Substitutions in a minibinder against a DUF4258 domain-containing protein

The target is a DUF4258 domain-containing protein from Actinomycetota.

Target sequence: MPDRVVELLLTEAALDKLGARGISADEVAELLRNAYAVVRNPRAPTPGSRRLLIGRTNGGRCLTLVIEQTVEPTTWLTITGWESTEIERKLLSDR

Starting binder sequence: DRPPLKIHYEPGLSPEERARRGERLLEEILRRRVRAIGGPISEEEARELLRHAERLAADLARAGFPMPSGSAARVLLRVLRR

The two are predicted to dock like this:
């Protein structure tokens, strides 16, 4: 079953990390309005509350966010993010 | 496809503004959860909702929306009465 994301919360720490990489809160909002994928981190030794959210901005940038589930299953925190690697872009296109 | 997701953060908010937004978020999420239960809420369900609301308030504080002590209970009472 795919995880549902209804609310995404941006912490100040996450916005600072994203901003240092040239990623704005508006671009994060664009990912959620466009096609995106939510995947488990395949390198994690055990499943946890964190996922990768991979999507594209309106300008075509592909971004990867680390998101963490709150106690409310459809409400998630953005932890950090970066411009997607080639492997992460492939995960989005393979969806 | 999917409904637009809600993103919650604006830099530069005063502590009071953050608390108000935290309370609105908490209320919206709790109303959605109560609506999903449907029908009357039992005493046991109300106690579980309070614990859930308190934990969710802690998550919201971590996201930059700290609220005064007692906000979770006050908001839940408002949700349960309508």

All structures and outcomes here come from comparing computed models of the complex, not from measurement.

The first trial puts proline in place of binder Arg2, which lies against target Tyr36, and lysine in place of Ile29, which touches target Glu72 from the first helix. The variant ranks better and becomes the best design so far. Pro2 makes no lasting contact, while Lys29 still touches Glu72 and takes over a salt bridge to target Glu7 from binder Arg32. With one bridge traded for another, the contacts do not clearly explain the gain.

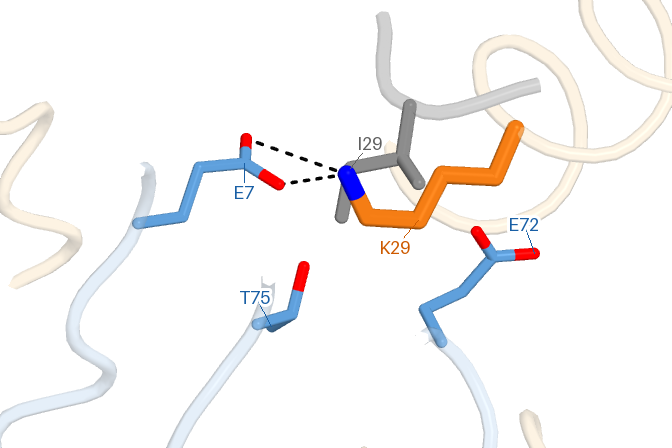
Lysine (orange) in place of binder Ile29 (gray), with target Glu7, Glu72 and Thr75 in blue. Each close-up shows one of several predicted models, with close polar atoms joined by dashes; the description keeps to bonds found in a majority of the models.

Next comes methionine in place of Tyr9, a binder loop residue resting on target Leu15 and Ala25. Predicted affinity falls, and tyrosine stays. Met9 touches target Leu10 and Ala25 but misses Leu15, so a flexible chain may cover this surface less well than a ring.

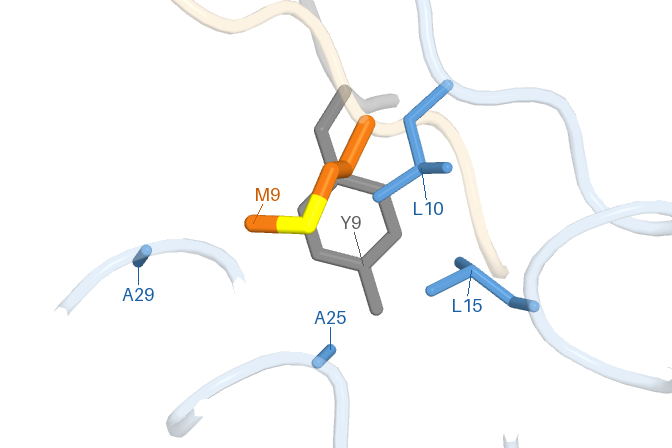
Methionine in place of binder Tyr9, with target Leu10, Leu15 and Ala25.

Leu5, on the binder's strand, contacts target Val5, Val6, Leu32 and Tyr36, while Leu56, on its second helix, contacts target Val71 and Glu72. Aspartate in place of Leu5 with serine in place of Leu56 gives a large predicted loss, and neither is kept. The binder can no longer be placed with confidence. Removing two hydrophobic contacts at once is a plausible cause.

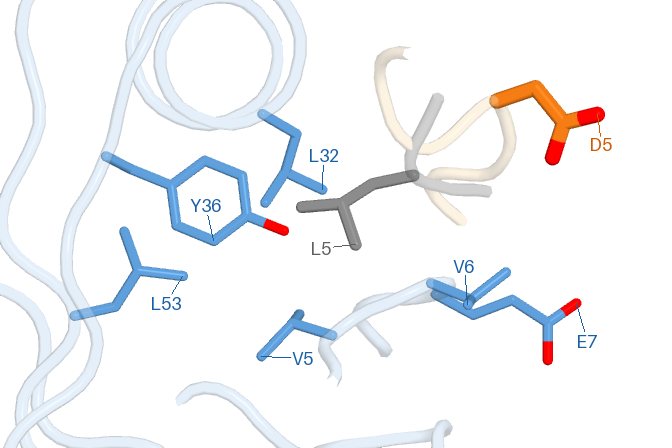
Aspartate in place of binder Leu5, with target Val5, Val6, Leu32 and Tyr36.

Another trial has arginine in place of the same Leu5 and alanine in place of His8, a strand residue that touches target Glu7 and Leu9 and pairs with the backbone of target Leu8 and Leu10. Predicted binding is improved, and both substitutions are carried forward. The binder shifts: Arg5 takes over the backbone hydrogen bonds from binder Lys6 to target Val6 and Leu8, and forms a salt bridge with target Glu7. Binder Pro4 now meets target Leu32, Lys6 faces target Ala25 and Ala29, and Ala8 touches target Leu10. The strand appears to have slid by one residue into a better fit, though either substitution could be responsible.

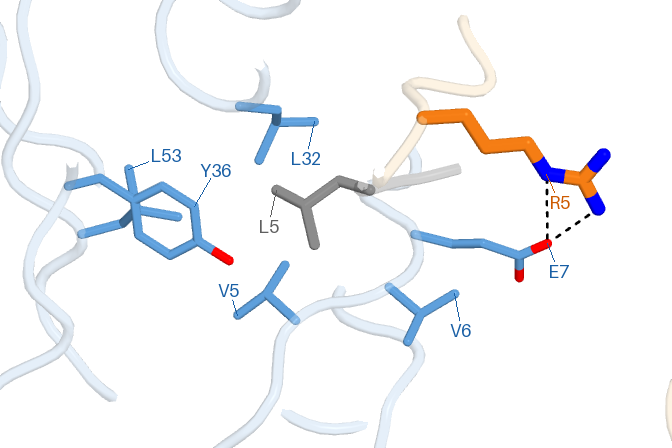
Arginine in place of binder Leu5, with target Val6, Glu7, Leu32 and Tyr36.

Binder Lys29 forms a salt bridge with target Glu7, and Arg62, on the second helix, forms one with target Glu68 while touching target Leu77. With asparagine in place of Lys29 and leucine in place of Arg62, the design ranks far worse and is dropped. No reliable complex emerges. Losing two positive charges opposite an acidic surface may be too much at once.

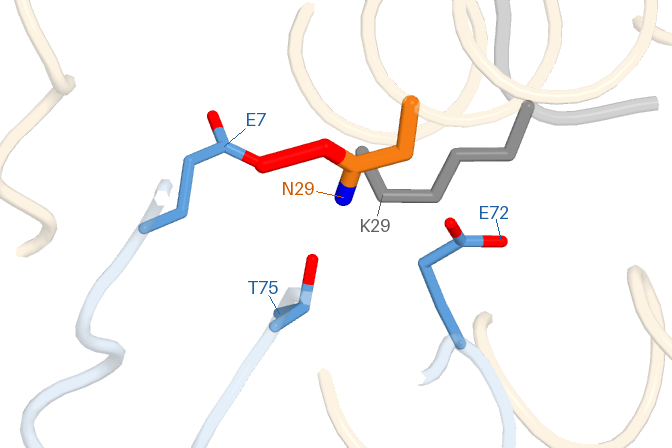
Asparagine in place of binder Lys29, with target Glu7, Glu72 and Thr75.

The binder's second helix then receives aspartate in place of His52 and glutamate in place of Asp59. His52 touches target Val71 and hydrogen-bonds to target Glu72, while Asp59 touches target Thr70 and hydrogen-bonds to the Val71 backbone. Predicted affinity falls sharply, so the best design so far stands. Glu59 preserves the backbone bond, but Asp52 loses Glu72, perhaps through charge repulsion, and binder Tyr9 loses its backbone bond to target Leu10.

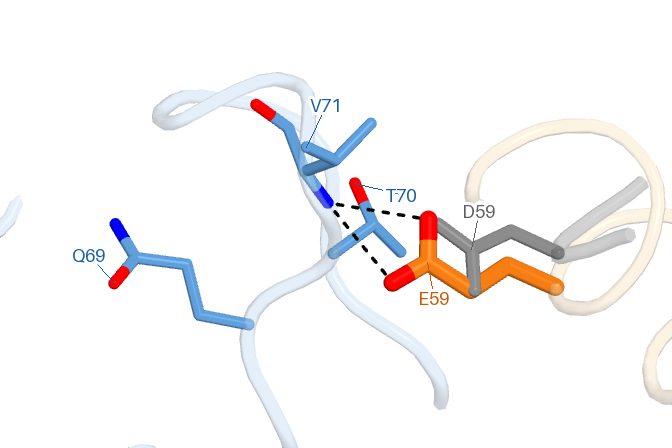
Glutamate in place of binder Asp59, with target Gln69, Thr70 and Val71.

Binder Ile7 lies against target Glu7 and Leu9 and pairs with the backbone of target Leu8 and Leu10. This trial puts lysine in place of Ile7 and tryptophan in place of Lys29, the binder residue beside target Glu7 and Glu72. The result is a large predicted loss, and both are discarded. The modelled binding position is uncertain, but a charge within the strand pairing or a bulky ring nearby could disrupt it.

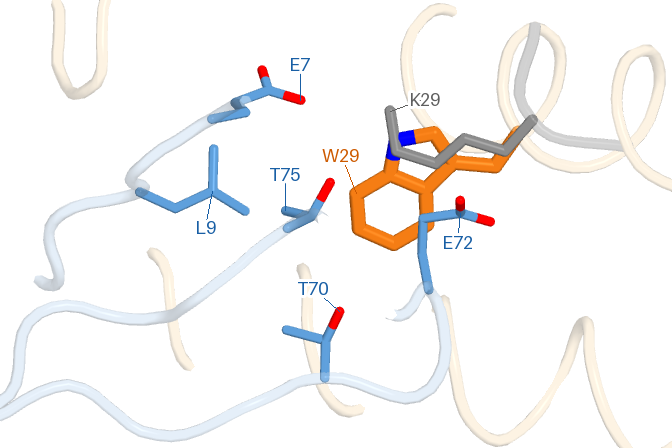
Tryptophan in place of binder Lys29, with target Glu7, Leu9 and Glu72.

From the same starting contacts, the binder takes valine in place of Ile7 and glutamate in place of Lys29. Predicted binding is greatly reduced, and the pair is set aside. There is no dependable arrangement to inspect. Glutamate would probably be repelled by target Glu7 and Glu72, and valine offers less packing surface, but their shares are unknown.

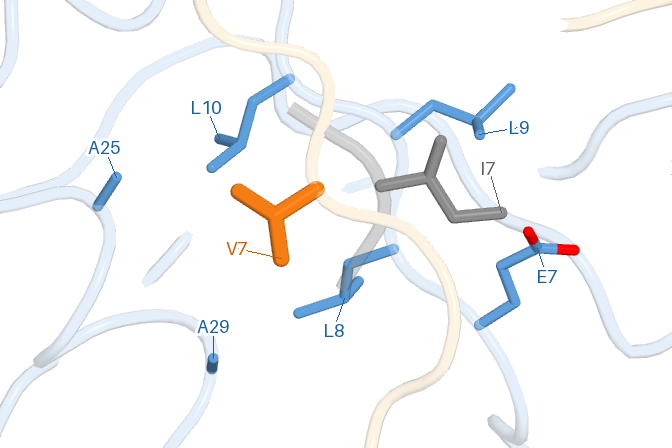
Valine in place of binder Ile7, with target Glu7, Leu8, Leu9 and Leu10.

Tyrosine in place of binder Arg5, which pairs with the target strand and bridges to its Glu7, is combined with lysine in place of Arg55, which touches target Val71 from the second helix. This variant ranks far worse and is not kept. Lys55 holds its contact, but Tyr5 moves to target Val6, Leu32 and Arg33, and binder Lys6 resumes the backbone pairing. The strand seems to slip back to its starting alignment, which may account for the loss.

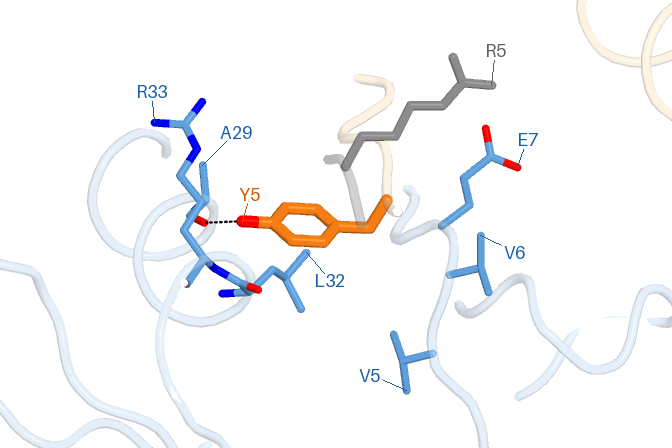
Tyrosine in place of binder Arg5, with target Val6, Glu7, Leu32 and Arg33.

A single substitution follows: alanine in place of binder Lys6, which reaches from the strand to target Leu10, Ala25 and Ala29. Predicted affinity rises sharply, making this the best design so far. Ala6 touches only Ala29, and binder Glu28 no longer sits close to the like charge of target Glu7. A methyl group probably fits this nonpolar spot more easily than a long, charged chain, despite touching less of it.

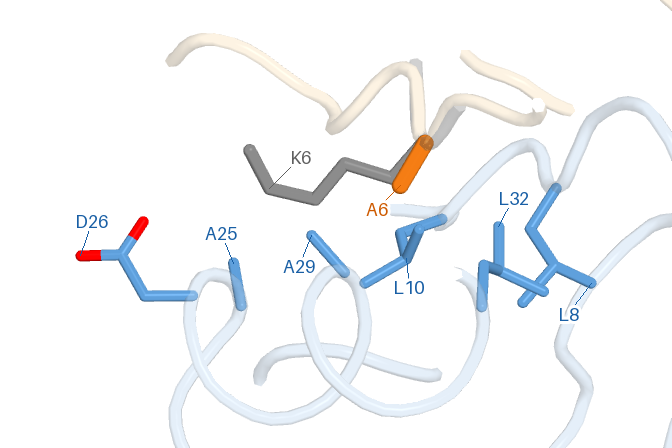
Alanine in place of binder Lys6, with target Leu10, Ala25 and Ala29.

The next trial restores isoleucine in place of binder Lys29, the salt-bridge partner of target Glu7, and puts phenylalanine in place of His52, which hydrogen-bonds to target Glu72. It yields a predicted gain, and both are retained. Ile29 lies against Glu7 and Glu72, and Phe52 against target Val71 and Glu72. Binder Pro2 and Arg32 gain contact with target Val6, while Arg5 loses its bridge to Glu7. Nonpolar packing may outweigh the lost polar bonds, although neither substitution is tested alone.

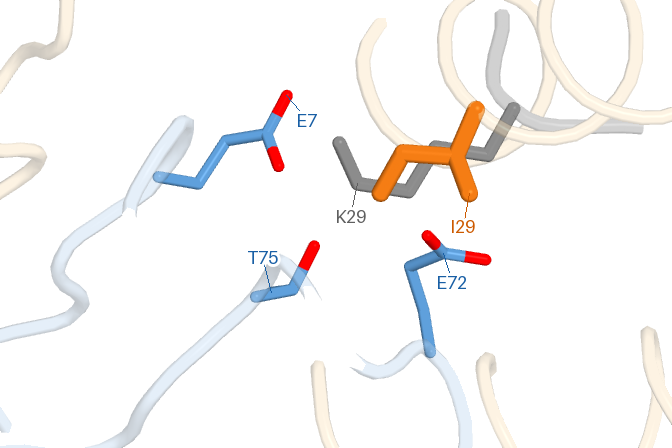
Isoleucine in place of binder Lys29, with target Glu7, Glu72 and Thr75.

Valine is then tried in place of binder Arg62, which forms a salt bridge with target Glu68. Predicted binding is essentially unchanged, and arginine stays. Val62 only grazes target Thr11, suggesting that the bridge adds little in this design.

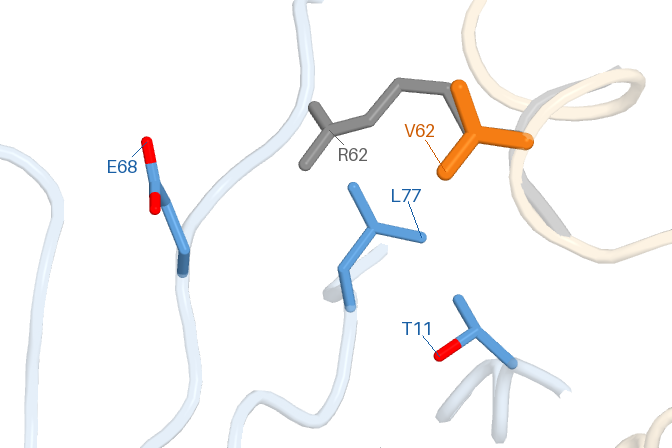
Valine in place of binder Arg62, with target Thr11, Glu68 and Leu77.

Binder Ala6 touches target Ala29, and binder Asp59 meets target Thr70 and the Val71 backbone. With tyrosine in place of Ala6 and isoleucine in place of Asp59, the design ranks worse and is dropped. Tyr6 spreads over target Leu10, Ala25, Val28, Ala29 and Leu32 and hydrogen-bonds to the Ala25 backbone. Ile59 touches target Thr70 and Leu77 but cannot bond to Val71. That missing bond, or crowding by the ring, may outweigh the added contacts.

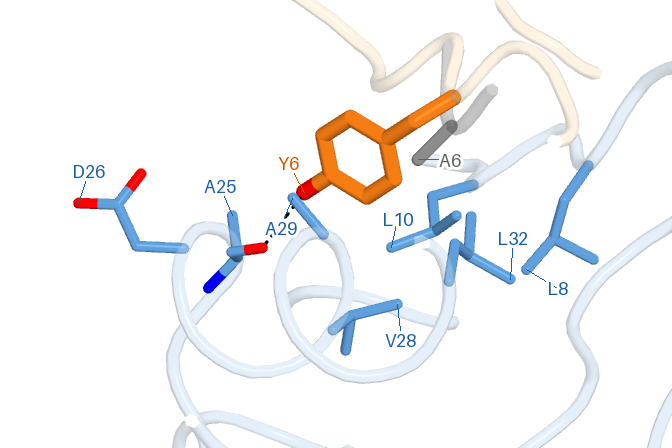
Tyrosine in place of binder Ala6, with target Leu10, Ala25, Val28, Ala29 and Leu32.

The same two binder sites next carry tryptophan in place of Ala6 and glutamine in place of Asp59. The predicted loss is large, and neither is adopted. Trp6 contacts target Leu8, Leu10 and Ala29, and Gln59 keeps the bond to target Val71. Since that bond survives, bulk at position 6 is a reasonable suspect, though aspartate's charge or length may also matter.

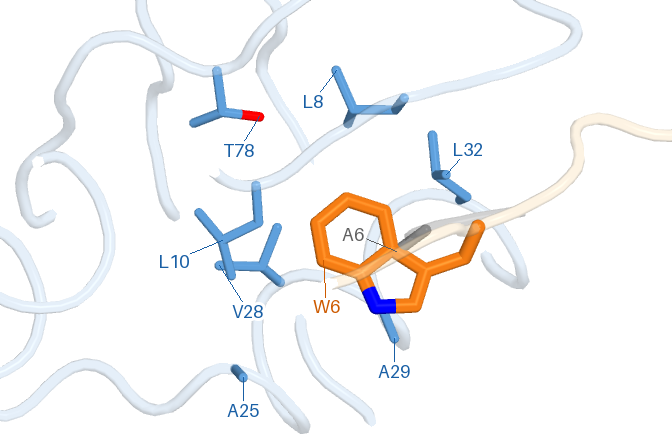
Tryptophan in place of binder Ala6, with target Leu8, Leu10 and Ala29.

Arg32, on the binder's first helix, touches target Val6, bridges to target Glu7 and hydrogen-bonds to target Thr74. Phenylalanine in place of Arg32 is paired with leucine in place of Asp59, the partner of the target's Val71 backbone. Predicted affinity falls steeply, leaving the best design so far as it is. The binder shifts, Phe32 finds no stable partner, and Leu59 retains only target Thr70. The lost polar bonds probably help position the two helices.

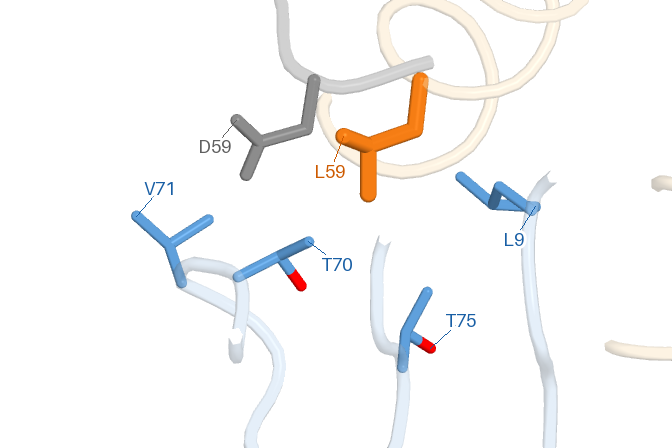
Leucine in place of binder Asp59, with target Leu9, Thr70 and Val71.

Isoleucine in place of binder Ala6, next to target Ala29, is tried with arginine in place of Tyr9, which touches target Thr11 and Glu12 and pairs with the backbone of target Leu10. The variant ranks far worse and is not kept. Ile6 reaches target Leu8, Leu10, Val28, Ala29 and Leu32, while Arg9 gains a salt bridge to Glu12 but loses the backbone bond. The new side-chain contacts may come at the expense of strand pairing.

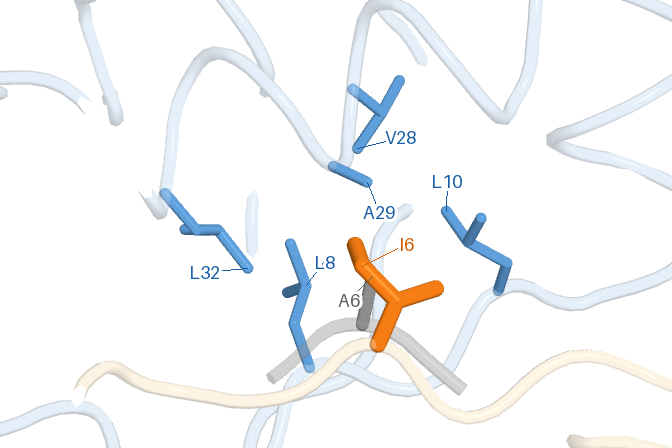
Isoleucine in place of binder Ala6, with target Leu8, Leu10, Val28, Ala29 and Leu32.

The best design overall differs from the start by Pro2, Arg5, Ala6, Ala8 and Phe52. It ranks far better than the start, and its interface is predicted with confidence.

Final binder sequence: DPPPRAIAYEPGLSPEERARRGERLLEEILRRRVRAIGGPISEEEARELLRFAERLAADLARAGFPMPSGSAARVLLRVLRR

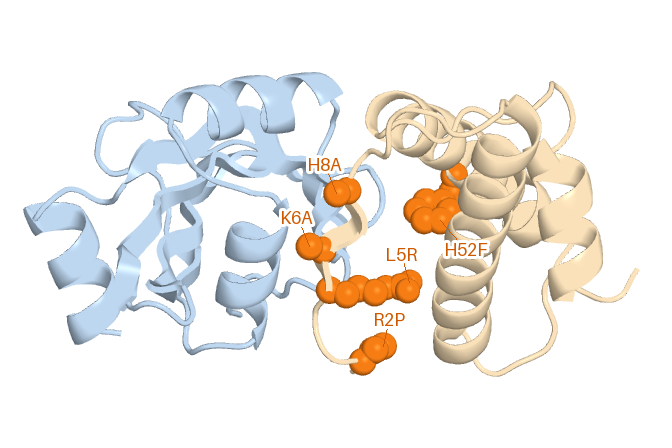
The whole final complex, with the target in pale blue, the binder in pale orange and side chains that differ from the start as orange spheres.

Against this target, the predictions favor a binder strand whose Arg5, Ile7 and adjoining Tyr9 pair with the backbone of target Val6, Leu8 and Leu10. Between these residues they favor small side chains, most clearly alanine at binder position 6, facing target Ala29. Tyrosine is preferred to methionine at position 9. On the helices, where the evidence comes mostly from paired substitutions, they favor nonpolar Ile29, Phe52 and Leu56 around target Val71 and Glu72, Arg32 bonding to target Glu7 and Thr74, and a short hydrogen-bond acceptor, Asp59, at the Val71 backbone. The salt bridge from binder Arg62 appears dispensable. The predictions disfavor variants with larger side chains at binder position 6, acidic ones at positions 5, 29 or 52, or hydrophobic replacements for Arg32 and Asp59.